# Replacements in a minibinder for very short patch repair endonuclease

## The starting design

The starting design was a 65-residue minibinder whose three helices lay against very short patch repair endonuclease, a bacterial DNA repair enzyme. All structures and binding outcomes described here were estimated by computation, and none was measured.

Target sequence: MRTDPMRSALMSKVRGKDTQPELIVRRKLHELGGRFRLHRRDLPGSPDIVMPSRNVALFVHGCFWHRHENCKMASMPKTRQDFWREKFDANMARDQRNMTDLERLGWRVEVIWECETRKREALSGRLKHLLTNSSKS

Starting binder sequence: SVEELLKLLDDEDLPEDEDFVREAAKEQAKEYSEKGFGLDGMISIYNQFERMKKEYRKYKKEAEQ

On binder helix 1, E4 rested against target M6, and L8 against target R7 and L10. Helix 2 set F20 among target R80, F83 and W84. Binder A24, E27, Y32 and K35, with F37 in the following turn, lined the target loop running from K72 to K78.

Helix 3 began with L39, I43 and Y46 along the target helix bearing K13 and V14, while binder S44 formed a hydrogen bond to target E114. Farther along, binder Q48, R51, M52, E55, Y56 and Y59 covered an aromatic patch made of target F64, W65, F83 and W84. Binder E55 also formed a salt bridge with target K87.

Each candidate was made from the best design so far, called the current lead, and compared with it.

## Q28→M and Q48→N

The pair Q28→M and Q48→N left predicted affinity for the target about as it was. On helix 2, Q28 had only grazed target F64, M73 and S75, whereas the nonpolar methionine settled against F64. On helix 3, shortening Q48 to asparagine exchanged packing on target F64 for a hydrogen bond to target W65. The F64 contact thus passed from one helix to another, which may explain the even result. Neither replacement was kept.

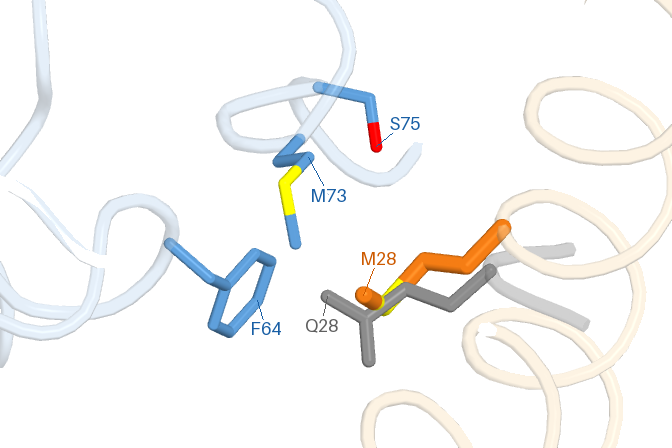
Binder Q28→M beside target F64, M73 and S75, with the old side chain in gray, the new one in orange and target residues in blue. Dashes in these pictures mark polar contacts in a single prediction; the discussion ignores those that don't recur across predictions.

## R51→D and Y59→M

When the binder took on R51→D and Y59→M, the result was a predicted loss of binding. Both positions lay on helix 3. Aspartate 51 still touched target W65, as arginine had, while methionine 59 kept the tyrosine's contact with target F83 but not with E86. Binder A24 gained a contact with target W84. A short, charged carboxylate may be a poor neighbor for a tryptophan ring, or position 59 may prefer a ring of its own, but the effects were not separated. The starting design remained the current lead.

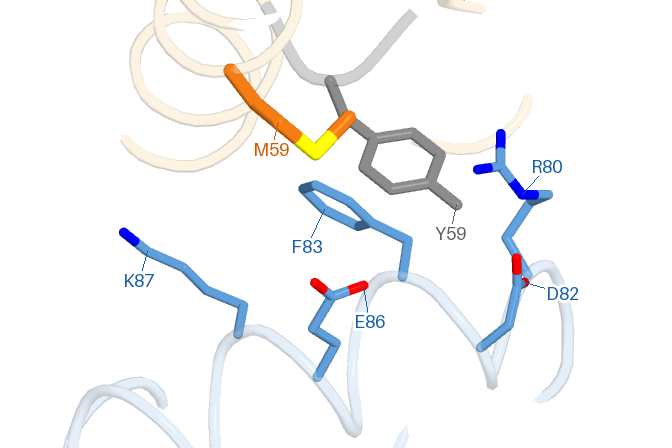
Binder Y59→M near target F83, E86 and K87.

## F20→W

Computed binding after F20→W was worse than that of the current lead. The tryptophan on helix 2 met the same target residues as phenylalanine, namely R80, F83 and W84, but nearby binder A24 lost touch with target P77. The larger ring apparently found no new partner and may have disturbed the fit one helical turn away. F20 was retained.

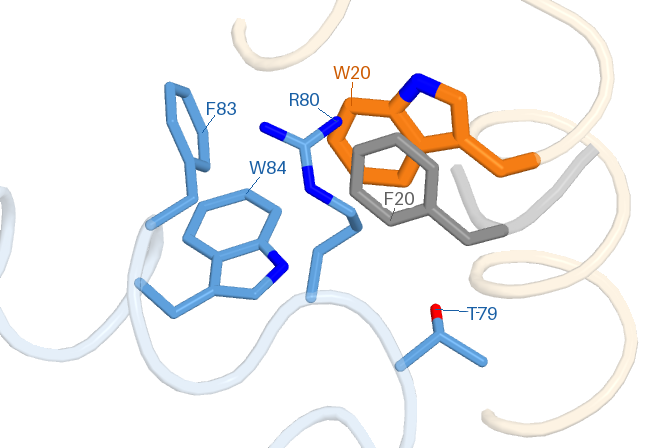
Binder F20→W among target T79, R80, F83 and W84.

## F20→I, E27→D and Y56→E

The candidate carrying F20→I, E27→D and Y56→E was predicted to bind the target worse. Previously, binder F20 had lain against target R80, F83 and W84, binder E27 against target K78, and binder Y56 against target F83. The new complex could not be modelled reliably, so its contacts were unknown. Removing both rings from around target F83 was a plausible cause, although the shorter acid at position 27 could also have contributed. The candidate was dropped.

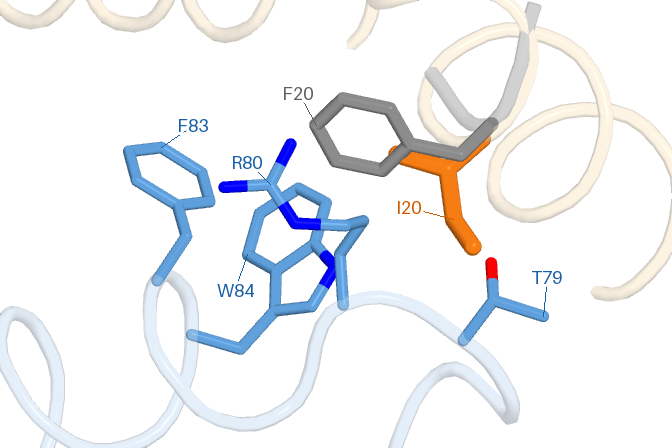
Binder F20→I, laid onto the earlier design's pose, with target T79, R80, F83 and W84.

## K35→Q, G41→S and M52→L

Together, K35→Q, G41→S and M52→L greatly weakened predicted affinity. Binder K35 had touched target K72 from helix 2. On helix 3, G41 had just brushed target R118, and M52 had reached among target F64, W65 and W84. No dependable placement emerged for the candidate. Branched leucine may fit those rings less well than flexible methionine, or serine may need room that glycine did not, but both ideas remained conjecture. The current lead was unchanged.

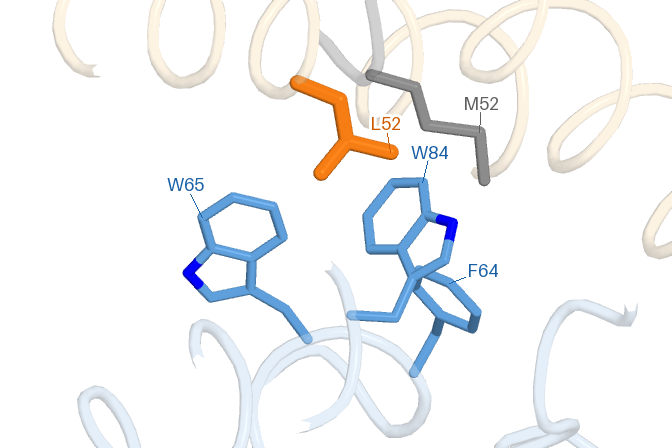
Binder M52→L with target F64, W65 and W84.

## R51→Q and Y59→H

Giving the binder R51→Q and Y59→H produced an improvement in modelled binding. Glutamine 51 preserved the arginine's packing against target W65 and added a hydrogen bond to it. Histidine 59 stayed against target F83 but gave up the tyrosine's contact with target E86.

The earlier aspartate and methionine pair had also removed the positive charge and the E86 contact, so those losses did not distinguish the two outcomes. The neutral amide's hydrogen bond, the retained ring at position 59, or both were likelier explanations. This candidate became the current lead.

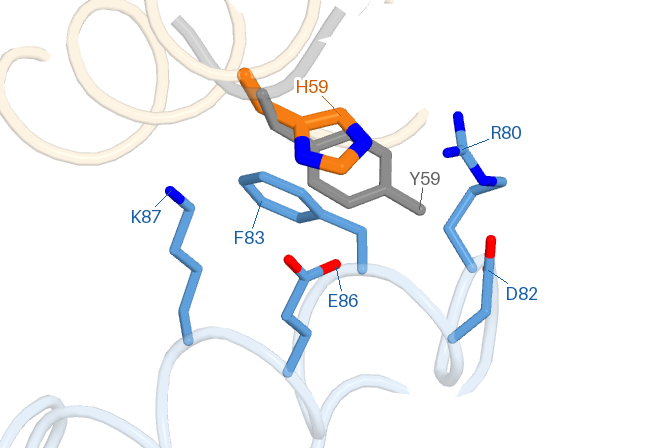
Binder Y59→H near target F83, E86 and K87.

## Q48→N and E55→Y

After Q48→N and E55→Y, predicted binding was on par with that of the current lead. Asparagine 48 lay against target F64, as glutamine had. Two turns along helix 3, E55 had rested on target W65, whereas tyrosine reached target F83 and K87 instead. Binder D40 also came into contact with target R118. These changes seemed to balance, and the pair was not adopted.

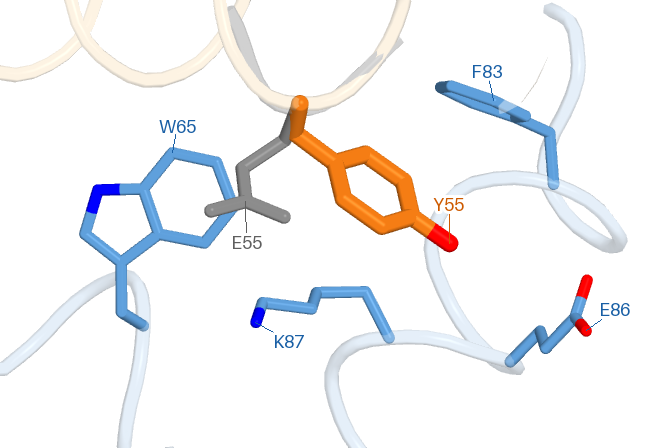
Binder E55→Y with target W65, F83, E86 and K87.

## L39→I

The L39→I candidate was expected to bind the target about as well as the current lead. At the start of helix 3, leucine and isoleucine each leaned on target K13. The hydrocarbon stretch of a lysine is flexible and probably accommodated either shape. L39 stayed.

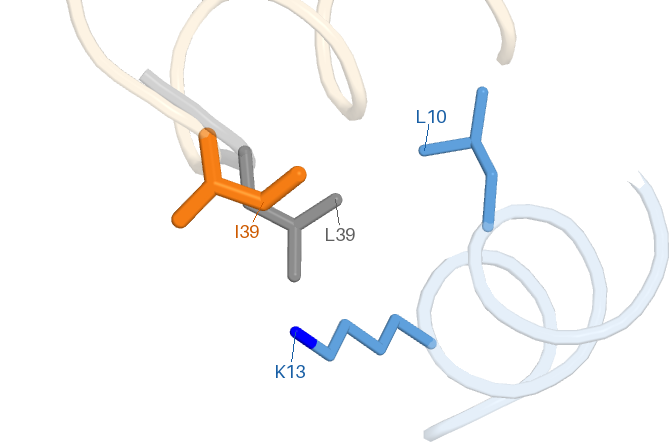
Binder L39→I beside target L10 and K13.

## A24→M

The single replacement A24→M sharply weakened computed affinity. In the current lead, this small helix 2 side chain fitted against target P77 and W84. With methionine, the binder could not be placed with confidence. The simplest inference was that a space suited to a methyl group could not hold a long side chain. Alanine was kept.

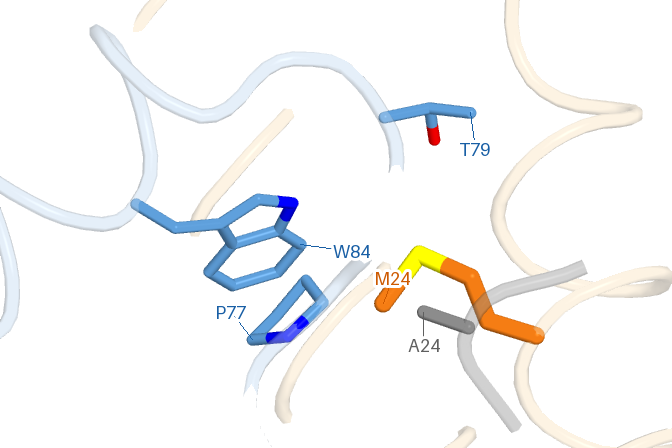
Binder A24→M with target P77, T79 and W84.

## A24→V and M42→I

With A24→V and M42→I in place, the result was a large predicted loss of binding. Valine 24 kept the alanine's contact with target P77 but lost target W84. On helix 3, M42 had had no consistent target partner, and isoleucine only skimmed target L10. The outcome agreed with a tight space at position 24, although M42→I might also have altered the binder's own packing. Both were discarded.

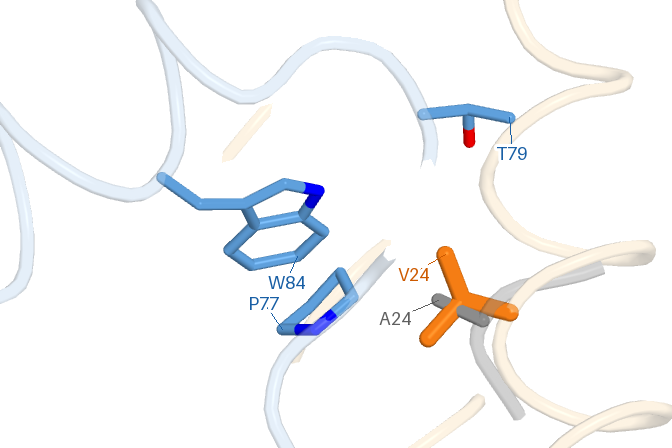
Binder A24→V with target P77, T79 and W84.

## E4→M and F20→Y

Modelled binding after E4→M and F20→Y was far worse than that of the current lead. Methionine 4 touched target R7 as well as the glutamate's partner, M6. Tyrosine 20 kept target F83 and W84 but exchanged R80 for K87.

The whole binder shifted. Its L8 gained target M11, its D11 formed a salt bridge with target R7, and its A24 moved from target P77 to F64. Meanwhile, binder E27 and K35 let go of target K78 and K72. The added hydroxyl may have helped displace helix 2 from the target loop, though it was not tested alone. The current lead stood.

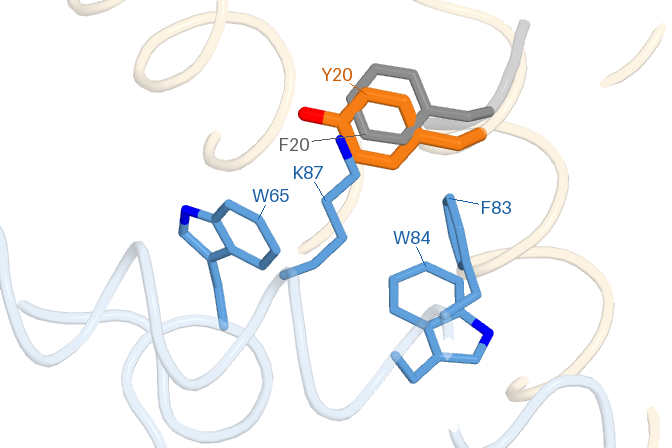
Binder F20→Y with target W65, F83, W84 and K87, the old binder laid onto the new pose.

## F20→L and E27→A

The candidate with F20→L and E27→A was predicted to bind far worse. Leucine 20 held target F83 and W84 but lost R80. Binder E27 had packed against target K78 and hydrogen-bonded to its backbone, whereas alanine, whose side chain cannot make that bond, touched target P77.

Again the binder moved. Its L8, A24 and N47 gained contacts with target M11, F64 and the T19 backbone, respectively, while its A24, Y32 and K35 left target P77, M73 and K72. This suggested once more that gains elsewhere did not repay a loosened hold on the loop. Neither replacement was kept.

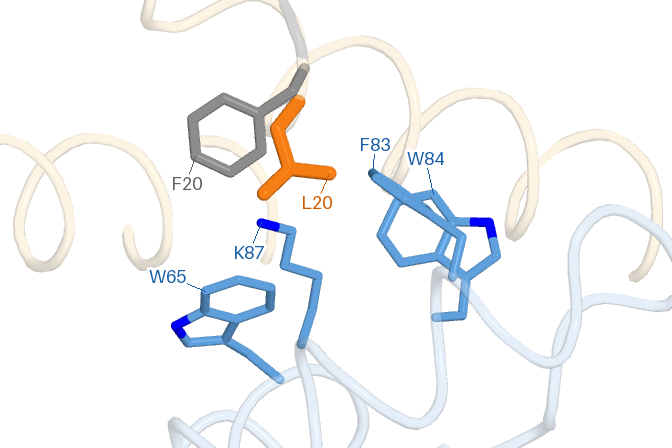
Binder F20→L with target W65, F83, W84 and K87, the old binder superimposed on the new pose.

## I45→V, Q48→N and E55→Y

The combination of I45→V, Q48→N and E55→Y improved predicted affinity. Asparagine 48 kept the glutamine's packing on target F64 and added a hydrogen bond to target W65. Position 55 again traded target W65 for F83 and K87, where a tyrosine ring can meet both an aromatic group and a lysine chain. Binder L5 and L8 gained target L10 and M11, and binder K35 hydrogen-bonded to the backbone of target K72, although binder A24 lost target P77.

Only I45→V distinguished this candidate from the earlier Q48→N and E55→Y pair, yet neither isoleucine nor valine at this helix 3 position touched the target consistently. Its effect was presumably indirect, perhaps through how the helices settled together. All three replacements entered the current lead.

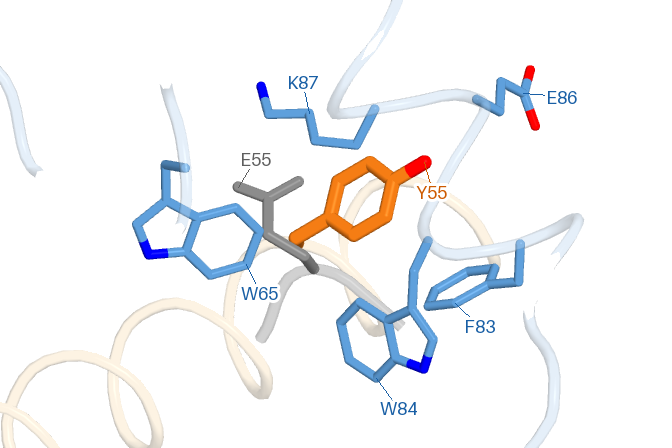
Binder E55→Y with target W65, F83, W84, E86 and K87.

## E4→H

Introducing E4→H brought an improvement in computed binding. By this stage, E4 on helix 1 made only glancing contact with target L10. Histidine rested against target M6, while binder L5 lost its contact with target L10. A largely neutral ring probably suited the methionine side chain better than a carboxylate did. H4 was carried forward.

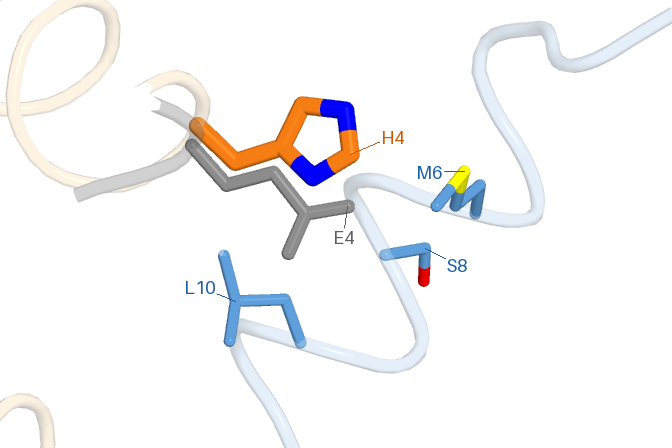
Binder E4→H near target M6, S8 and L10.

## S44→K

Predicted binding after S44→K fell far below that of the current lead. Serine on helix 3 had hydrogen-bonded to target E114. Lysine formed no salt bridge with that acid and instead lay against target M73 and R118, bringing positive charges together.

The binder shifted, and its Q28 and Y32 lost hydrogen bonds to target S75 and the M73 backbone. Binder F20 left target R80 and gained W65 and K87, while binder E23 paired with target R80. Bulk, repulsion and the missing serine bond could all have contributed. S44 was retained.

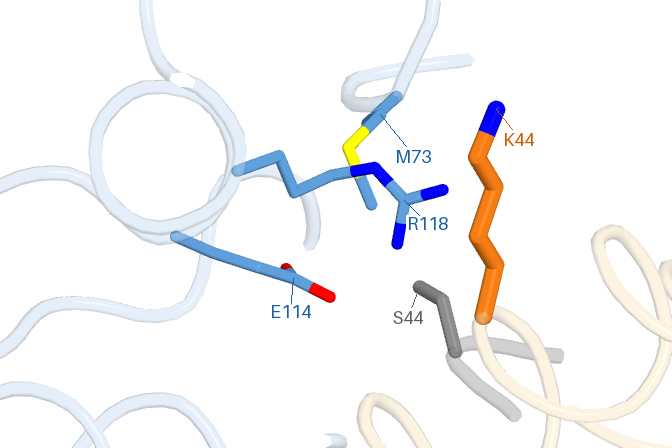
Binder S44→K with target M73, E114 and R118.

## F37→Y, Y55→Q and H59→F

The candidate bearing F37→Y, Y55→Q and H59→F was expected to bind much worse. In the binder's loop, tyrosine 37 kept target M73 but lost K72. Glutamine 55 turned from target F83 and K87 to W65, while phenylalanine 59 added target K87 to the existing F83 contact. Binder M42 gained target L10, but binder N48 lost its hydrogen bond to target W65. The lost contacts may have mattered, although no single replacement could be blamed. The candidate was set aside.

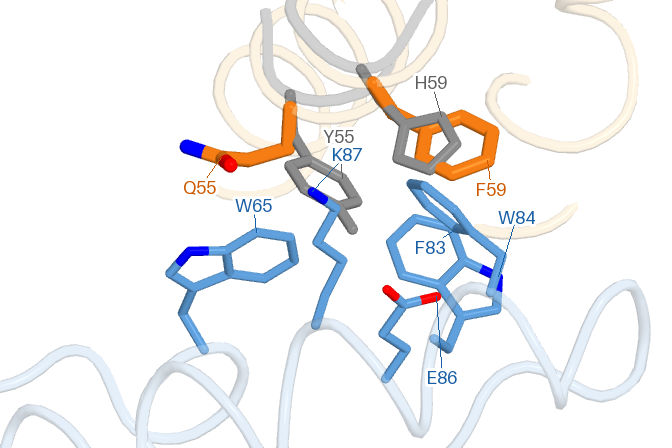
Binder Y55→Q and H59→F with target W65, F83, W84, E86 and K87.

## F20→I, E50→Q and Y55→F

The set F20→I, E50→Q and Y55→F greatly reduced modelled affinity. Isoleucine 20 reached only target R80, losing F83 and W84. Position 50 on helix 3 had no lasting target contact with either side chain. Phenylalanine 55 kept target F83 and K87 and added W65, while the hydrogen bond from binder N48 to target W65 disappeared. Lost aromatic packing at position 20 was the explanation most consistent with earlier candidates, though it was not isolated here. None of the replacements was adopted.

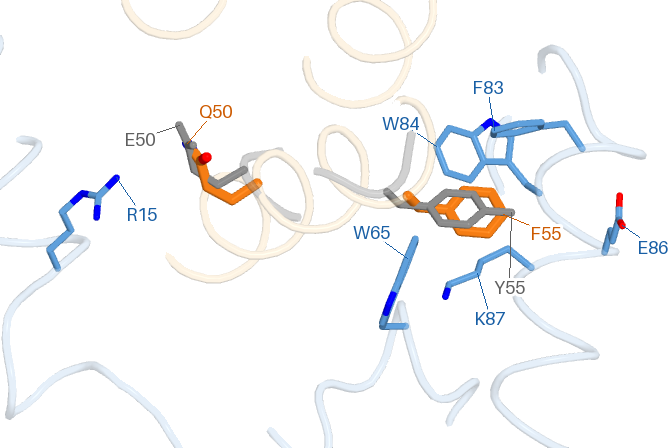
Binder Y55→F and E50→Q with target R15, W65, F83, W84 and K87.

## F20→Q, L39→S and D40→N

When the binder received F20→Q, L39→S and D40→N, the outcome was a large loss of predicted binding. Binder F20 had occupied its site at target R80, F83 and W84, and binder L39 had covered target K13. Binder D40 had packed against target R118 and formed a salt bridge with it. The candidate yielded no trustworthy arrangement to inspect, but removing nonpolar surface and a complementary charge together plausibly weakened each of these sites. The current lead was kept.

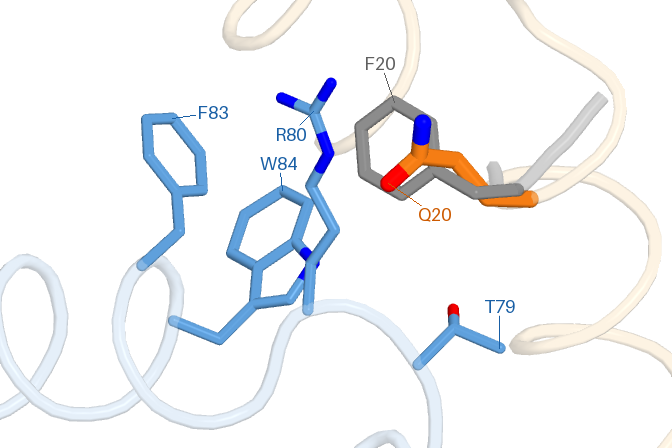
Binder F20→Q with target T79, R80, F83 and W84.

## K7→A and N48→D

Computed binding after K7→A and N48→D was level with that of the current lead. On helix 1, binder K7 had been close to the similarly charged target R7, which alanine merely grazed. Aspartate 48 preserved the asparagine's packing on target F64 and hydrogen bond to target W65, but placed a negative charge near target E114. Binder A24 and Y32 gained contacts with target P77 and S75. One repulsion may simply have been exchanged for another, and the pair was not kept.

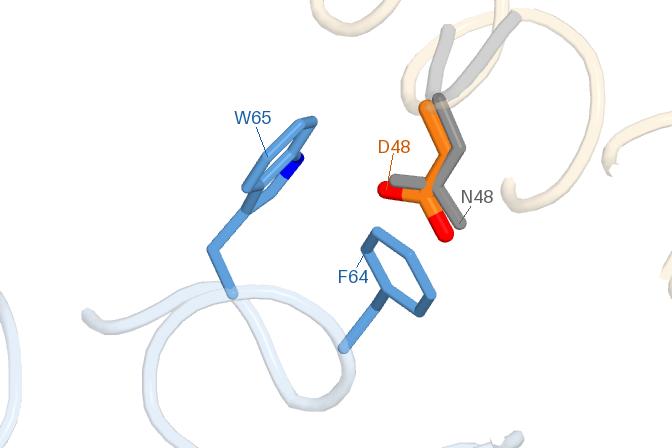
Binder N48→D beside target F64 and W65.

## The final design

The best design carried E4→H, I45→V, Q48→N, R51→Q, E55→Y and Y59→H. It was predicted to bind far better than the starting design, and its interface was modelled with confidence.

Final binder sequence: SVEHLLKLLDDEDLPEDEDFVREAAKEQAKEYSEKGFGLDGMISVYNNFEQMKKYYRKHKKEAEQ

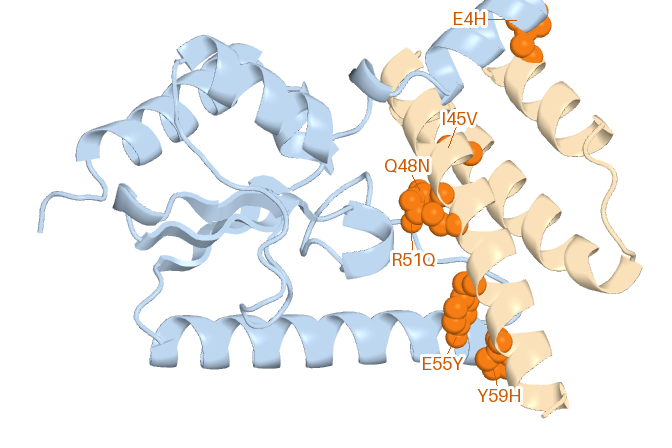
The whole final complex, with the target in pale blue, the binder in pale orange and side chains that differ from the start as orange spheres.

## What this target wants from a binder

The predictions favored close coverage of the target's aromatic patch. Phenylalanine at binder position 20 met target R80, F83 and W84, and every candidate that replaced it fared worse, although only tryptophan was tried alone. Nearby position 24 favored small alanine. On helix 3, the preferred arrangement placed M52 among target F64, W65 and W84, the amides N48 and Q51 in hydrogen bonds with target W65, and the rings of Y55, Y56 and H59 around target F83. The gains on this helix came in groups, one of them including V45 outside the contact surface, so the evidence supported the combinations more firmly than their individual members.

Around that patch, the favored design held the target's K72–K78 loop through hydrogen bonds and packing from binder E27, Q28, Y32, K35 and F37. It also set a small hydroxyl side chain at binder position 44 by target E114, an acid at position 40 by target R118, and histidine at position 4 against target M6. Binder position 39 accepted either leucine or isoleucine.

The predictions argued against enlarging binder A24, altering the ring of binder F20, or placing a long, positively charged side chain at binder position 44. They also disfavored every candidate that shifted the binder and broke its contacts along the target loop, even when new contacts appeared elsewhere.